# Mutating an antibody Fv against an archaeal MoaD/ThiS family protein

The starting design was an antibody Fv set against the strands and loops of an archaeal MoaD/ThiS family protein.

Target: MHIEVLCFGPLAEALGWRNRQVILPDAARIIDLVSQLGIEVWNTAGLAFAINGEMATSDSILTEGMEVALLPPLSGG

Starting design: VH: QVQLQQSGPGLVKPSQTLSLTCAISGDSVTSSSSLWNWIRQSPSRGLEWLGRILLVRRVYNDYALSVKSRITINPDTSKNQFSLQLNSVTPEDTAVYYCARRRFGPGKGFDIWGQGTLVTVSS VL: DIQMTQSPSSLSASVGDRVTITCRASQTISDYLAWYQQKPGKAPKLLIYAASTLQSGVPSRFSGSGSGTDFTLTISSLQPEDFATYYCQQESYGYTFGQGTKVEIK

The predicted pose of the binder on its target:
Amino acid sequence: MHIEVLCFGPLAEALGWRNRQVILPDAARIIDLVSQLGIEVWNTAGLAFAINGEMATSDSILTEGMEVALLPPLSGG
Amino acid sequence: QVQLQQSGPGLVKPSQTLSLTCAISGDSVTSSSSLWNWIRQSPSRGLEWLGRILLVRRVYNDYALSVKSRITINPDTSKNQFSLQLNSVTPEDTAVYYCARRRFGPGKGFDIWGQGTLVTVSS
Amino acid sequence: DIQMTQSPSSLSASVGDRVTITCRASQTISDYLAWYQQKPGKAPKLLIYAASTLQSGVPSRFSGSGSGTDFTLTISSLQPEDFATYYCQQESYGYTFGQGTKVEIK
Repeated sequence: MHIEVLCFGPLAEALGWRNRQVILPDAARIIDLVSQLGIEVWNTAGLAFAINGEMATSDSILTEGMEVALLPPLSGG
Repeated sequence: QVQLQQSGPGLVKPSQTLSLTCAISGDSVTSSSSLWNWIRQSPSRGLEWLGRILLVRRVYNDYALSVKSRITINPDTSKNQFSLQLNSVTPEDTAVYYCARRRFGPGKGFDIWGQGTLVTVSS
Repeated sequence: DIQMTQSPSSLSASVGDRVTITCRASQTISDYLAWYQQKPGKAPKLLIYAASTLQSGVPSRFSGSGSGTDFTLTISSLQPEDFATYYCQQESYGYTFGQGTKVEIK
């Protein structure tokens, strides 16, 4: 399935992109997206998630065409 | 009907801070379904995206690398507004500045724009 | 960074003409492309998003096509109110605008 991913702030800088389509297996969760992108360190540092503008968790199930925002904690606030 | 109304001074001296405000009507700066953006336009650089914020419980920001060291975008929830601050300006920052809304959803683009504010950086 | 190159930079046309403007991305952006119209002294107005989806309230004479790297905005029958500058914009790797195409009355 195809998921649109938005990266913010220092995560976008680290990854080198701000918006990307990612292909995941059917019934994948946000934690599977985190693993596929290799950003587990960001998740343990307090990465937050939104699906189509609504707050989500790493356990949230993804479906075709969803837009996931990856929201790192603000450095220095 | 959603409208964005900009305000702020049109003349700023070099090395000072450019400060603009975008007032929102018909939507909320706290809407989790909207991203709030600043974009500028100049003859030399054309249209240039500067940064965006999303307010979901707290503010999340994302700034263009070219201005990241000098830019701040903040919401003001009590006035239903968001602002642009650009520090240490030079004449190359002379442009028309726009605020713009981008709705959540794949490929949405910027659907609502402010009226634009010409800011001239000159001594 | 993705570069967006529009062609032509300007064109002259008459009312009723079919007008075609192209936009090329330096690498694939799938269908993450928008088209805007801008009149002098005014903000850009969104015409088309996701390469081919017409924004609400935009006349059906406007259409968009393409995917990957090559995109086209078409005005099927140019009207007096369509004389403006047109911009493409990608959002795959950030936000990058084309340099614009000015459509002038002949």

Heavy-chain CDR-H2 covered target Phe8 and Leu71, CDR-H3 reached target Glu4 and Glu67, and light-chain CDR-L3 paired with the backbone of target Asn19. Numbering is sequential along each chain, and residues without a chain label belong to the target. Every structure and binding outcome here was computed, and none was measured.

## Heavy-chain S33H and P106A, light-chain Y93E

Heavy-chain Ser33 grazed Gly53, heavy-chain Pro106 touched Glu4, and light-chain Tyr93 lay against Trp17. The predicted verdict was stabilizing for binding, and this mutant became the parent sequence. Histidine hydrogen-bonded to Glu54 and glutamate formed a salt bridge with Arg20, plausibly outweighing alanine's fainter contact.

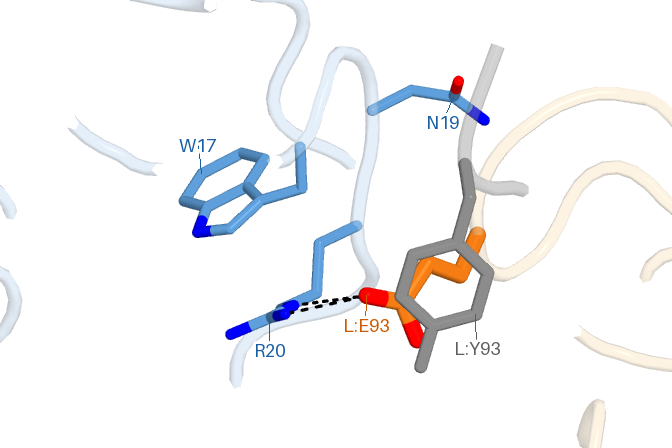
Light-chain Y93E (old side chain gray, new orange) beside target Trp17, Asn19 and Arg20 (blue). Each close-up shows one of several predicted models, with close polar atoms joined by dashes; the text counts only contacts that most of the models share.

## Heavy-chain V56I, light-chain Y32L

Heavy-chain Val56 touched Met55 and Leu71; light-chain Tyr32 touched Glu4 and Gln21. With these mutations, binding was expected to be better, and both were kept. Those contacts persisted, and heavy-chain Arg57 reached Met55. The larger isoleucine may have fitted this hydrophobic patch more snugly.

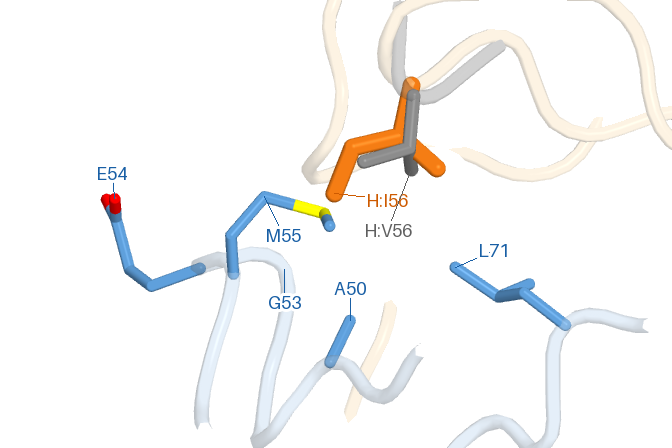
Heavy-chain V56I beside target Met55 and Leu71.

## Heavy-chain I56Y and Y60V, light-chain E93M

Heavy-chain Ile56 touched Met55 and Leu71, heavy-chain Tyr60 covered Phe8, Leu71 and Pro72, and light-chain Glu93 paired with Arg20. In the model, this mutant performed far worse than the parent sequence. The new tyrosine lost Leu71, valine lost Pro72, and uncharged methionine gave up the salt bridge, so both packing and electrostatics probably suffered.

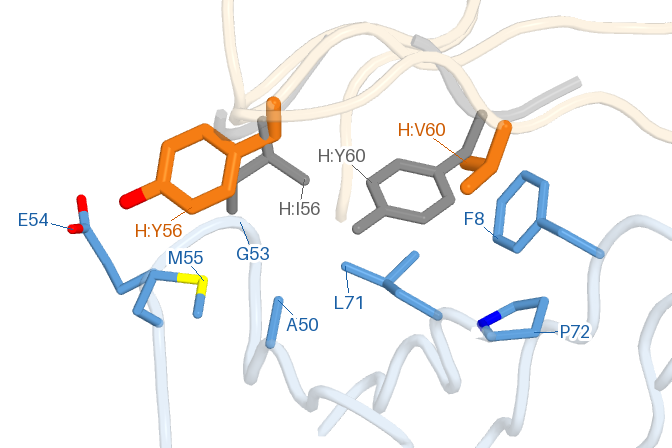
Heavy-chain I56Y and Y60V near target Phe8, Met55 and Leu71.

## Heavy-chain R52K and Y60D, light-chain L32I

Heavy-chain Arg52 hydrogen-bonded to the Cys7 and Arg18 backbones, heavy-chain Tyr60 covered Phe8, Leu71 and Pro72, and light-chain Leu32 touched Glu4 and Gln21. The modelled hold was essentially unchanged, and the parent sequence stayed. Lysine lost both bonds, aspartate lost Pro72 and isoleucine lost Gln21. Heavy-chain Arg57 shifted onto Leu71, Pro72 and Leu74, perhaps compensating.

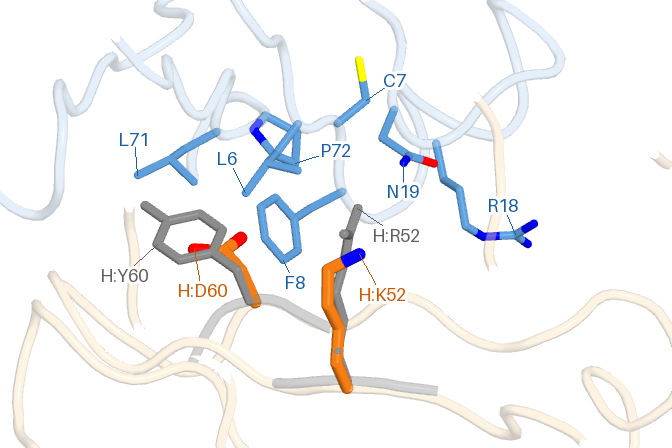
Heavy-chain R52K and Y60D near target Cys7, Phe8, Arg18 and Leu71.

## Heavy-chain L54M and R102Y

Heavy-chain Leu54 rested on Phe8, and heavy-chain Arg102 paired with Glu67. On this prediction, the mutations made binding much weaker. Methionine kept Phe8, but tyrosine found no lasting partner, making the lost salt bridge a plausible contributor.

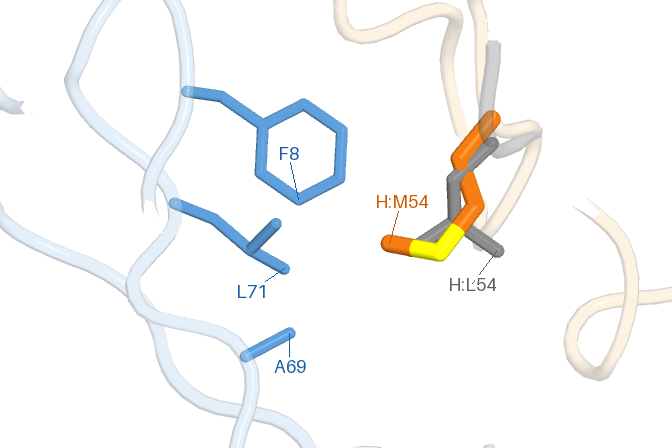
Heavy-chain L54M beside target Phe8, Ala69 and Leu71.

## Heavy-chain R58K and A106I, light-chain L32P

Heavy-chain Arg58 met Leu74 and the Pro72 backbone, heavy-chain Ala106 touched Glu4, and light-chain Leu32 touched Glu4 and Gln21. The computed verdict was destabilizing for binding. Isoleucine retained Glu4, but lysine only brushed Pro73 and the new proline disengaged, probably thinning the interface in both places.

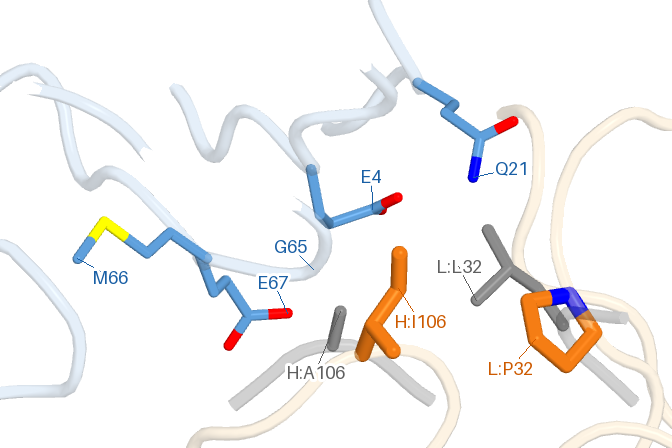
Heavy-chain A106I and light-chain L32P near target Glu4 and Gln21.

## Heavy-chain H33G and F104M, light-chain E93S

Heavy-chain His33 hydrogen-bonded to Glu54, and light-chain Glu93 paired with Arg20. Heavy-chain Phe104 spanned Leu6, Ala50, Asn52, Gly53, Glu67 and Ala69. With these mutations, binding was expected to be poorer. The hydrogen bond and salt bridge vanished, and methionine reached only Leu6, Asn52 and Gly53; any of these losses could have mattered.

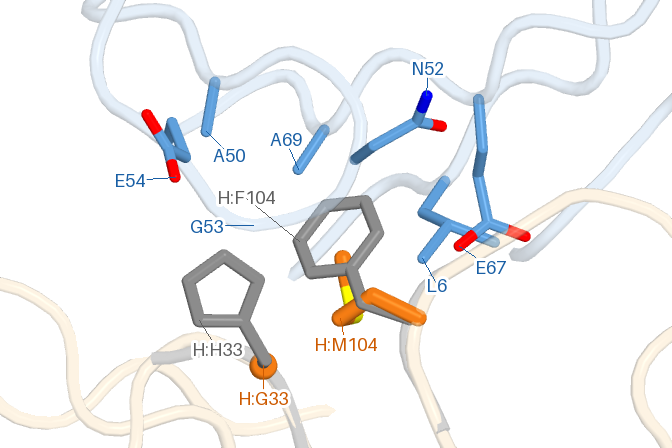
Heavy-chain F104M and H33G near target Leu6, Gly53 and Glu54.

## Heavy-chain R58N, G105E and A106Y

Heavy-chain Arg58 met Pro72 and Leu74, the heavy-chain Gly105 backbone bonded to Glu67, and heavy-chain Ala106 touched Glu4. This mutant was predicted to outperform the parent sequence and replaced it. Asparagine kept Leu74, and glutamate kept the backbone bond. Tyrosine spread over Ile3, Glu4 and Gly65 and hydrogen-bonded to Gln21, suggesting a surface suited to a ring with a polar tip.

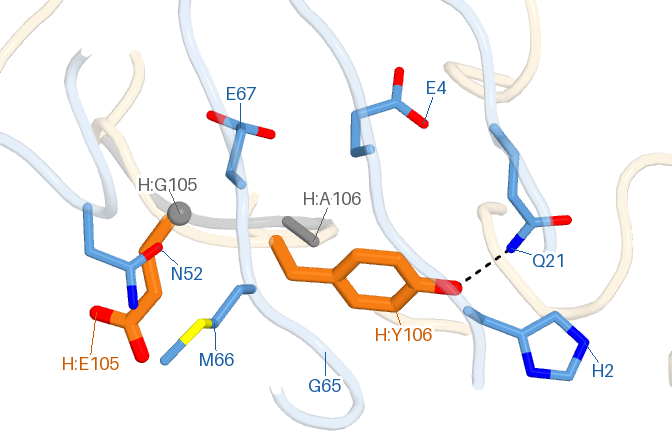
Heavy-chain A106Y and G105E near target Glu4, Gln21 and Glu67.

## Heavy-chain L54V and Y60F

Heavy-chain Leu54 touched Phe8; heavy-chain Tyr60 covered Phe8, Leu71, Pro72 and Leu74. The modelled hold loosened sharply. Both replacements kept Phe8, but phenylalanine lost Leu74, and light-chain Gly94 and Tyr95 left Asn19. Since an earlier mutant had tolerated losing this tyrosine, the shorter, branched valine was the likelier cause.

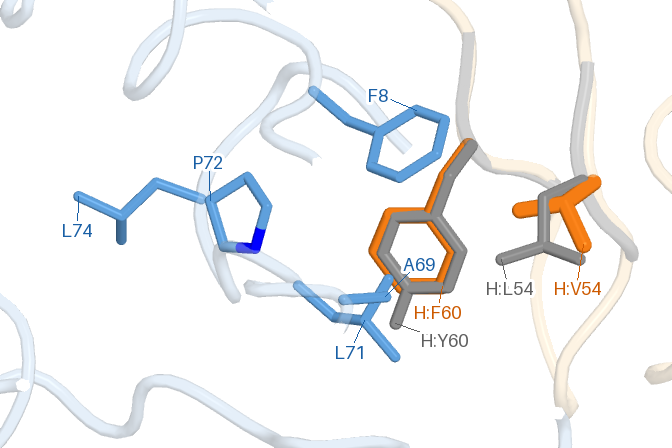
Heavy-chain Y60F and L54V near target Phe8, Leu71 and Leu74.

## Heavy-chain H33N and G107R, light-chain D31Y

Heavy-chain His33 bonded to Asn52 and Glu54, heavy-chain Gly107 grazed Glu67, and light-chain Asp31 grazed Gln21. On this prediction, binding became much weaker. Arginine reached Gly65 and Glu67, and tyrosine bonded to Glu64. However, asparagine lost histidine's bonds and heavy-chain Tyr106 left Ile3, Glu4 and Gln21, apparently a poor trade.

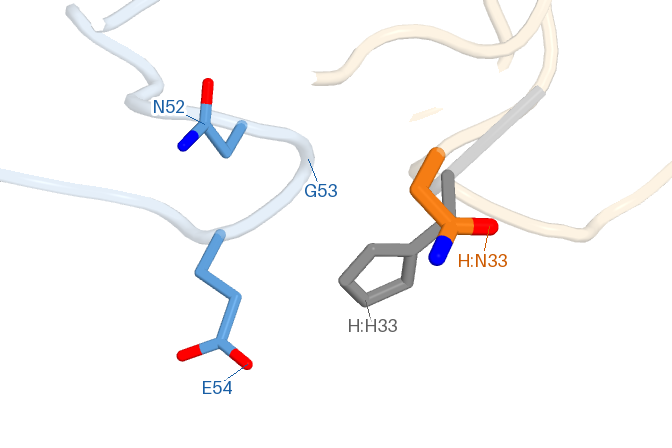
Heavy-chain H33N beside target Asn52, Gly53 and Glu54.

## Heavy-chain L54P, light-chain L32P and Y95S

Heavy-chain Leu54 touched Phe8, while light-chain Leu32 and Tyr95 touched Gln21 and Asn19, respectively. The predicted verdict was strongly destabilizing for binding. The Fv could not be placed reliably, so contacts offered no explanation, although prolines can distort loops.

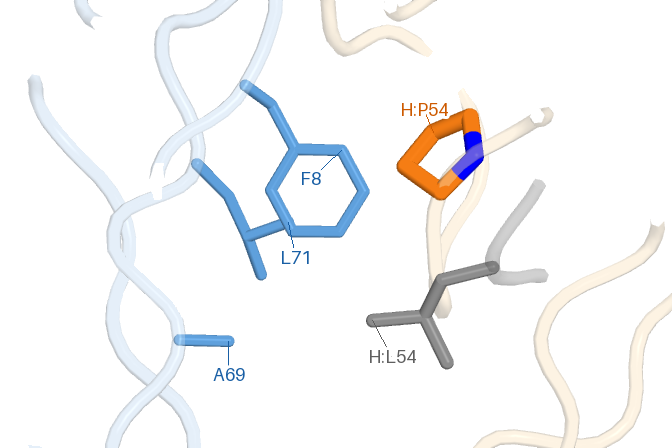
Heavy-chain L54P with target Phe8, Ala69 and Leu71.

## Heavy-chain N58D and F104K, light-chain S92Y

Heavy-chain Asn58 touched Leu74, heavy-chain Phe104 covered the Leu6 patch, and light-chain Ser92 shared a backbone bond with Gln21. With these mutations, binding was expected to be far poorer. No trustworthy arrangement emerged; lysine's charge may have been unwelcome on that partly nonpolar patch.

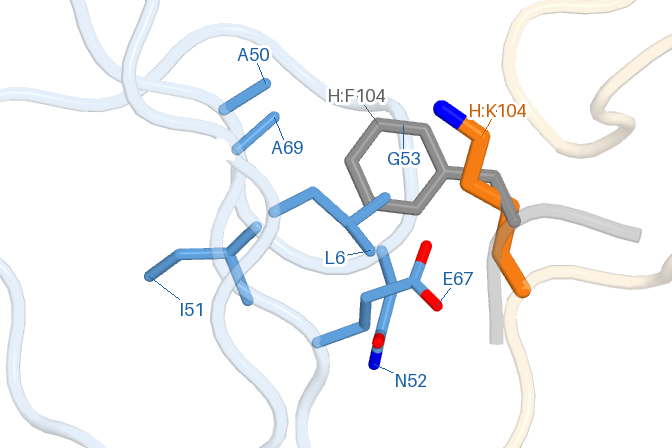
Heavy-chain F104K with target Leu6, Ala50 and Ala69.

## Heavy-chain F104S, light-chain S30Q

Heavy-chain Phe104 occupied the same patch, and light-chain Ser30 hydrogen-bonded to Gln21. In the model, this mutant performed worse than the parent sequence. Glutamine bonded to both His2 and Gln21, but that apparently could not offset a small serine merely skimming the surface the ring had covered.

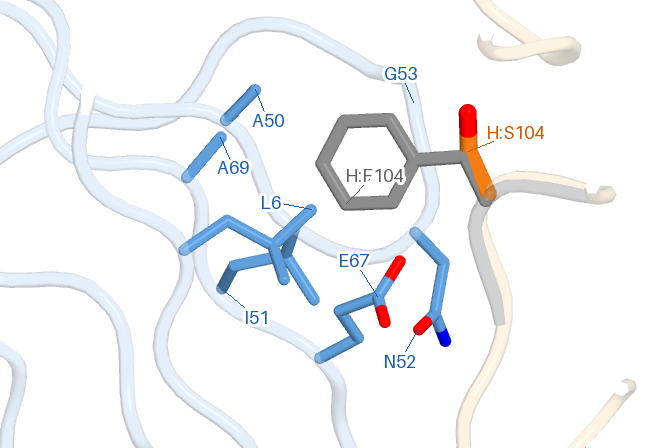
Heavy-chain F104S near target Leu6, Asn52 and Glu67.

## Heavy-chain S32D, light-chain S30N and Y95W

Heavy-chain Ser32 bonded to the Gly53 backbone, light-chain Ser30 bonded to Gln21, and light-chain Tyr95 touched Asn19. The predicted hold was about unchanged, and the mutations were not kept. Both serine bonds disappeared, but asparagine settled against His2 and Gln21 while tryptophan retained Asn19, perhaps balancing the losses.

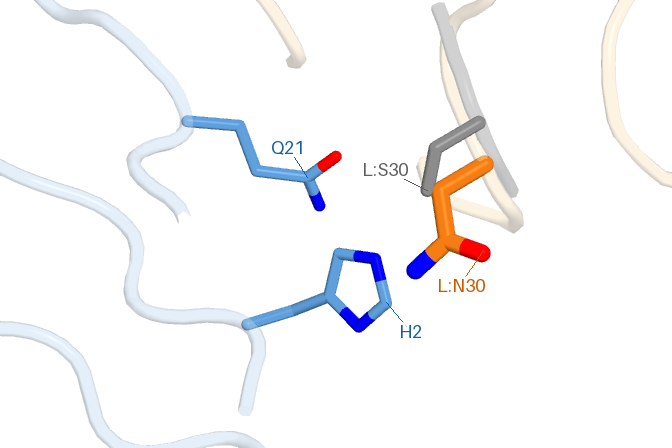
Light-chain S30N beside target His2 and Gln21.

## Heavy-chain H33K and R57G

Heavy-chain His33 bonded to Asn52 and Glu54, and heavy-chain Arg57 touched Met55. On this prediction, binding was little different, so the parent sequence stayed. Lysine kept the Asn52 bond and formed a salt bridge with Glu54. Glycine's loss of Met55 was presumably minor or offset.

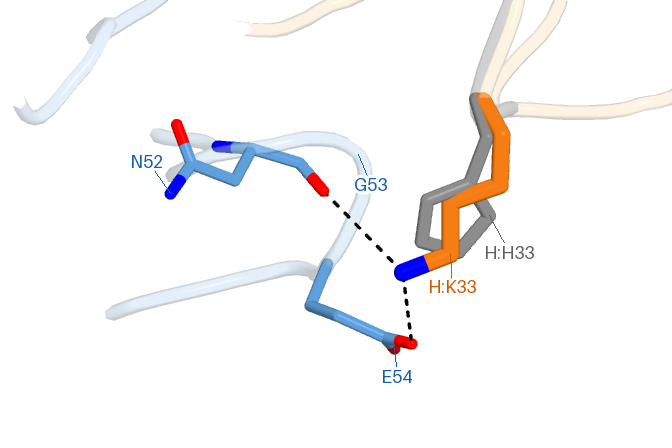
Heavy-chain H33K beside target Asn52, Gly53 and Glu54.

## Heavy-chain F104T, light-chain S92R

Heavy-chain Phe104 covered the Leu6 patch, and light-chain Ser92 paired with the Gln21 backbone. The computed verdict was strongly destabilizing for binding. Arginine preserved that bond, whereas threonine scarcely reached the target and heavy-chain Tyr106 left Ile3, pointing toward lost CDR-H3 packing.

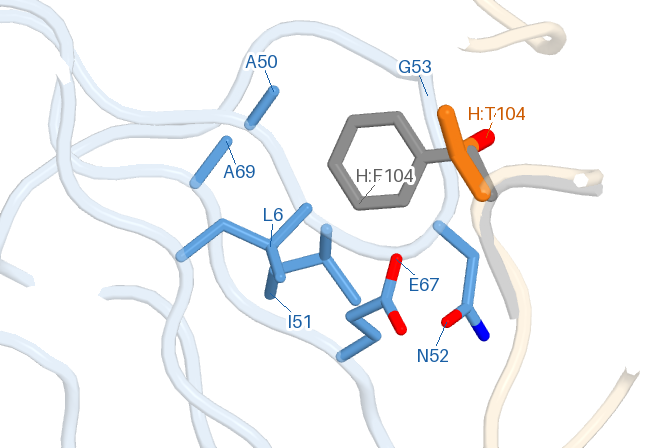
Heavy-chain F104T near target Leu6, Gly53 and Glu67.

## Heavy-chain F104N and Y106W, light-chain S30I

Heavy-chain Phe104 covered the Leu6 patch, while heavy-chain Tyr106 and light-chain Ser30 both hydrogen-bonded to Gln21. With these mutations, binding was expected to be far poorer. Tryptophan and isoleucine gained His2 but lost those bonds, and asparagine retained only Gly53. Added bulk apparently could not replace what was removed.

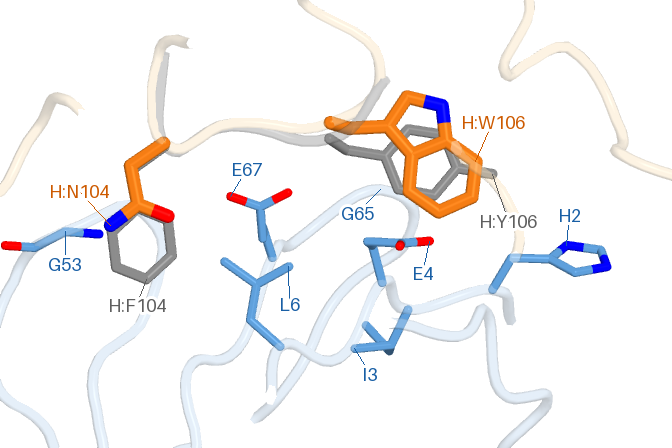
Heavy-chain Y106W and F104N near target His2, Glu4 and Gly53.

## Heavy-chain R52K and Y106V, light-chain L32F

Heavy-chain Arg52 bonded to Cys7 and Arg18, heavy-chain Tyr106 met Ile3, Glu4, Gly65 and Gln21, and light-chain Leu32 touched Gln21. This mutant was predicted to perform far worse than the parent sequence. Lysine lost its bonds and sat near positively charged Arg18, valine met only Glu4 and Glu67, and phenylalanine added Glu4. Light-chain Ser30 and Ser92 also lost their Gln21 bonds, so repulsion and broken hydrogen bonding may both have contributed.

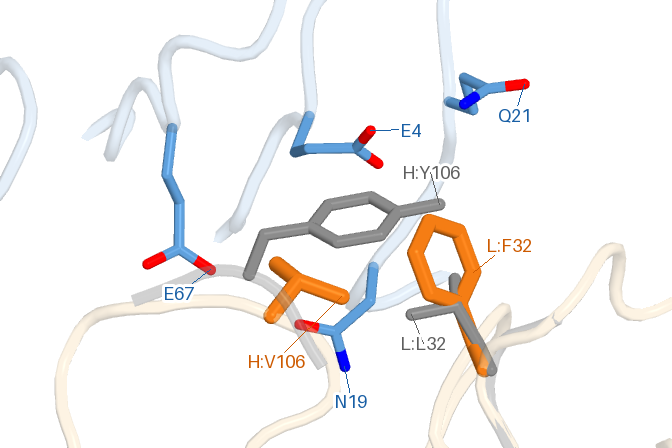
Heavy-chain Y106V and light-chain L32F near target Glu4 and Gln21, with the old binder overlaid on the new pose.

## The resulting design

The best design carried heavy-chain S33H, V56I, R58N, G105E and P106Y (by way of alanine), with light-chain Y32L and Y93E. Its interface was confidently modelled, and its predicted binding was far better than the starting design's.

Final design: VH: QVQLQQSGPGLVKPSQTLSLTCAISGDSVTSSHSLWNWIRQSPSRGLEWLGRILLIRNVYNDYALSVKSRITINPDTSKNQFSLQLNSVTPEDTAVYYCARRRFEYGKGFDIWGQGTLVTVSS VL: DIQMTQSPSSLSASVGDRVTITCRASQTISDLLAWYQQKPGKAPKLLIYAASTLQSGVPSRFSGSGSGTDFTLTISSLQPEDFATYYCQQESEGYTFGQGTKVEIK

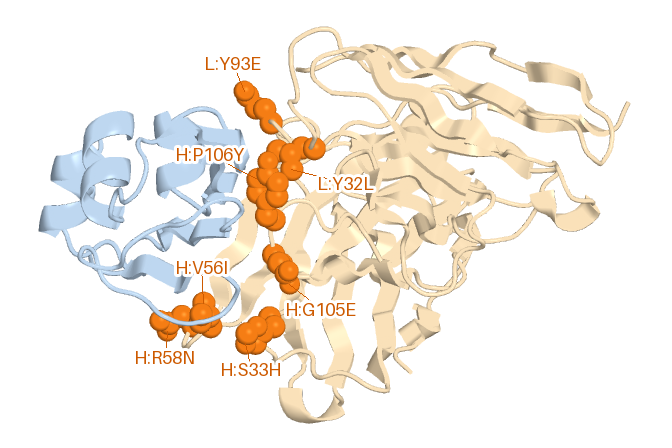
The final complex, with the target pale blue, the binder pale orange and side chains differing from the start as orange spheres.

## What this target wanted

The predictions favored a hydrophobic center: heavy-chain Phe104 over Leu6, Ala50 and Ala69, heavy-chain Leu54 on Phe8, and heavy-chain Ile56 against Met55 and Leu71. Every mutant replacing either of the first two fared worse, although no mutation was tested alone.

Around that center, they favored complementary polar groups: heavy-chain Arg102 opposite Glu67, light-chain Glu93 opposite Arg20, histidine or lysine at heavy-chain position 33 facing Glu54, and heavy-chain Tyr106 covering Glu4 while bonding to Gln21.

They disfavored mutants with small, flexible or charged side chains at heavy-chain position 104, proline at heavy-chain position 54 or light-chain position 32, or new contacts gained at the cost of the bond between heavy-chain Tyr106 and target Gln21.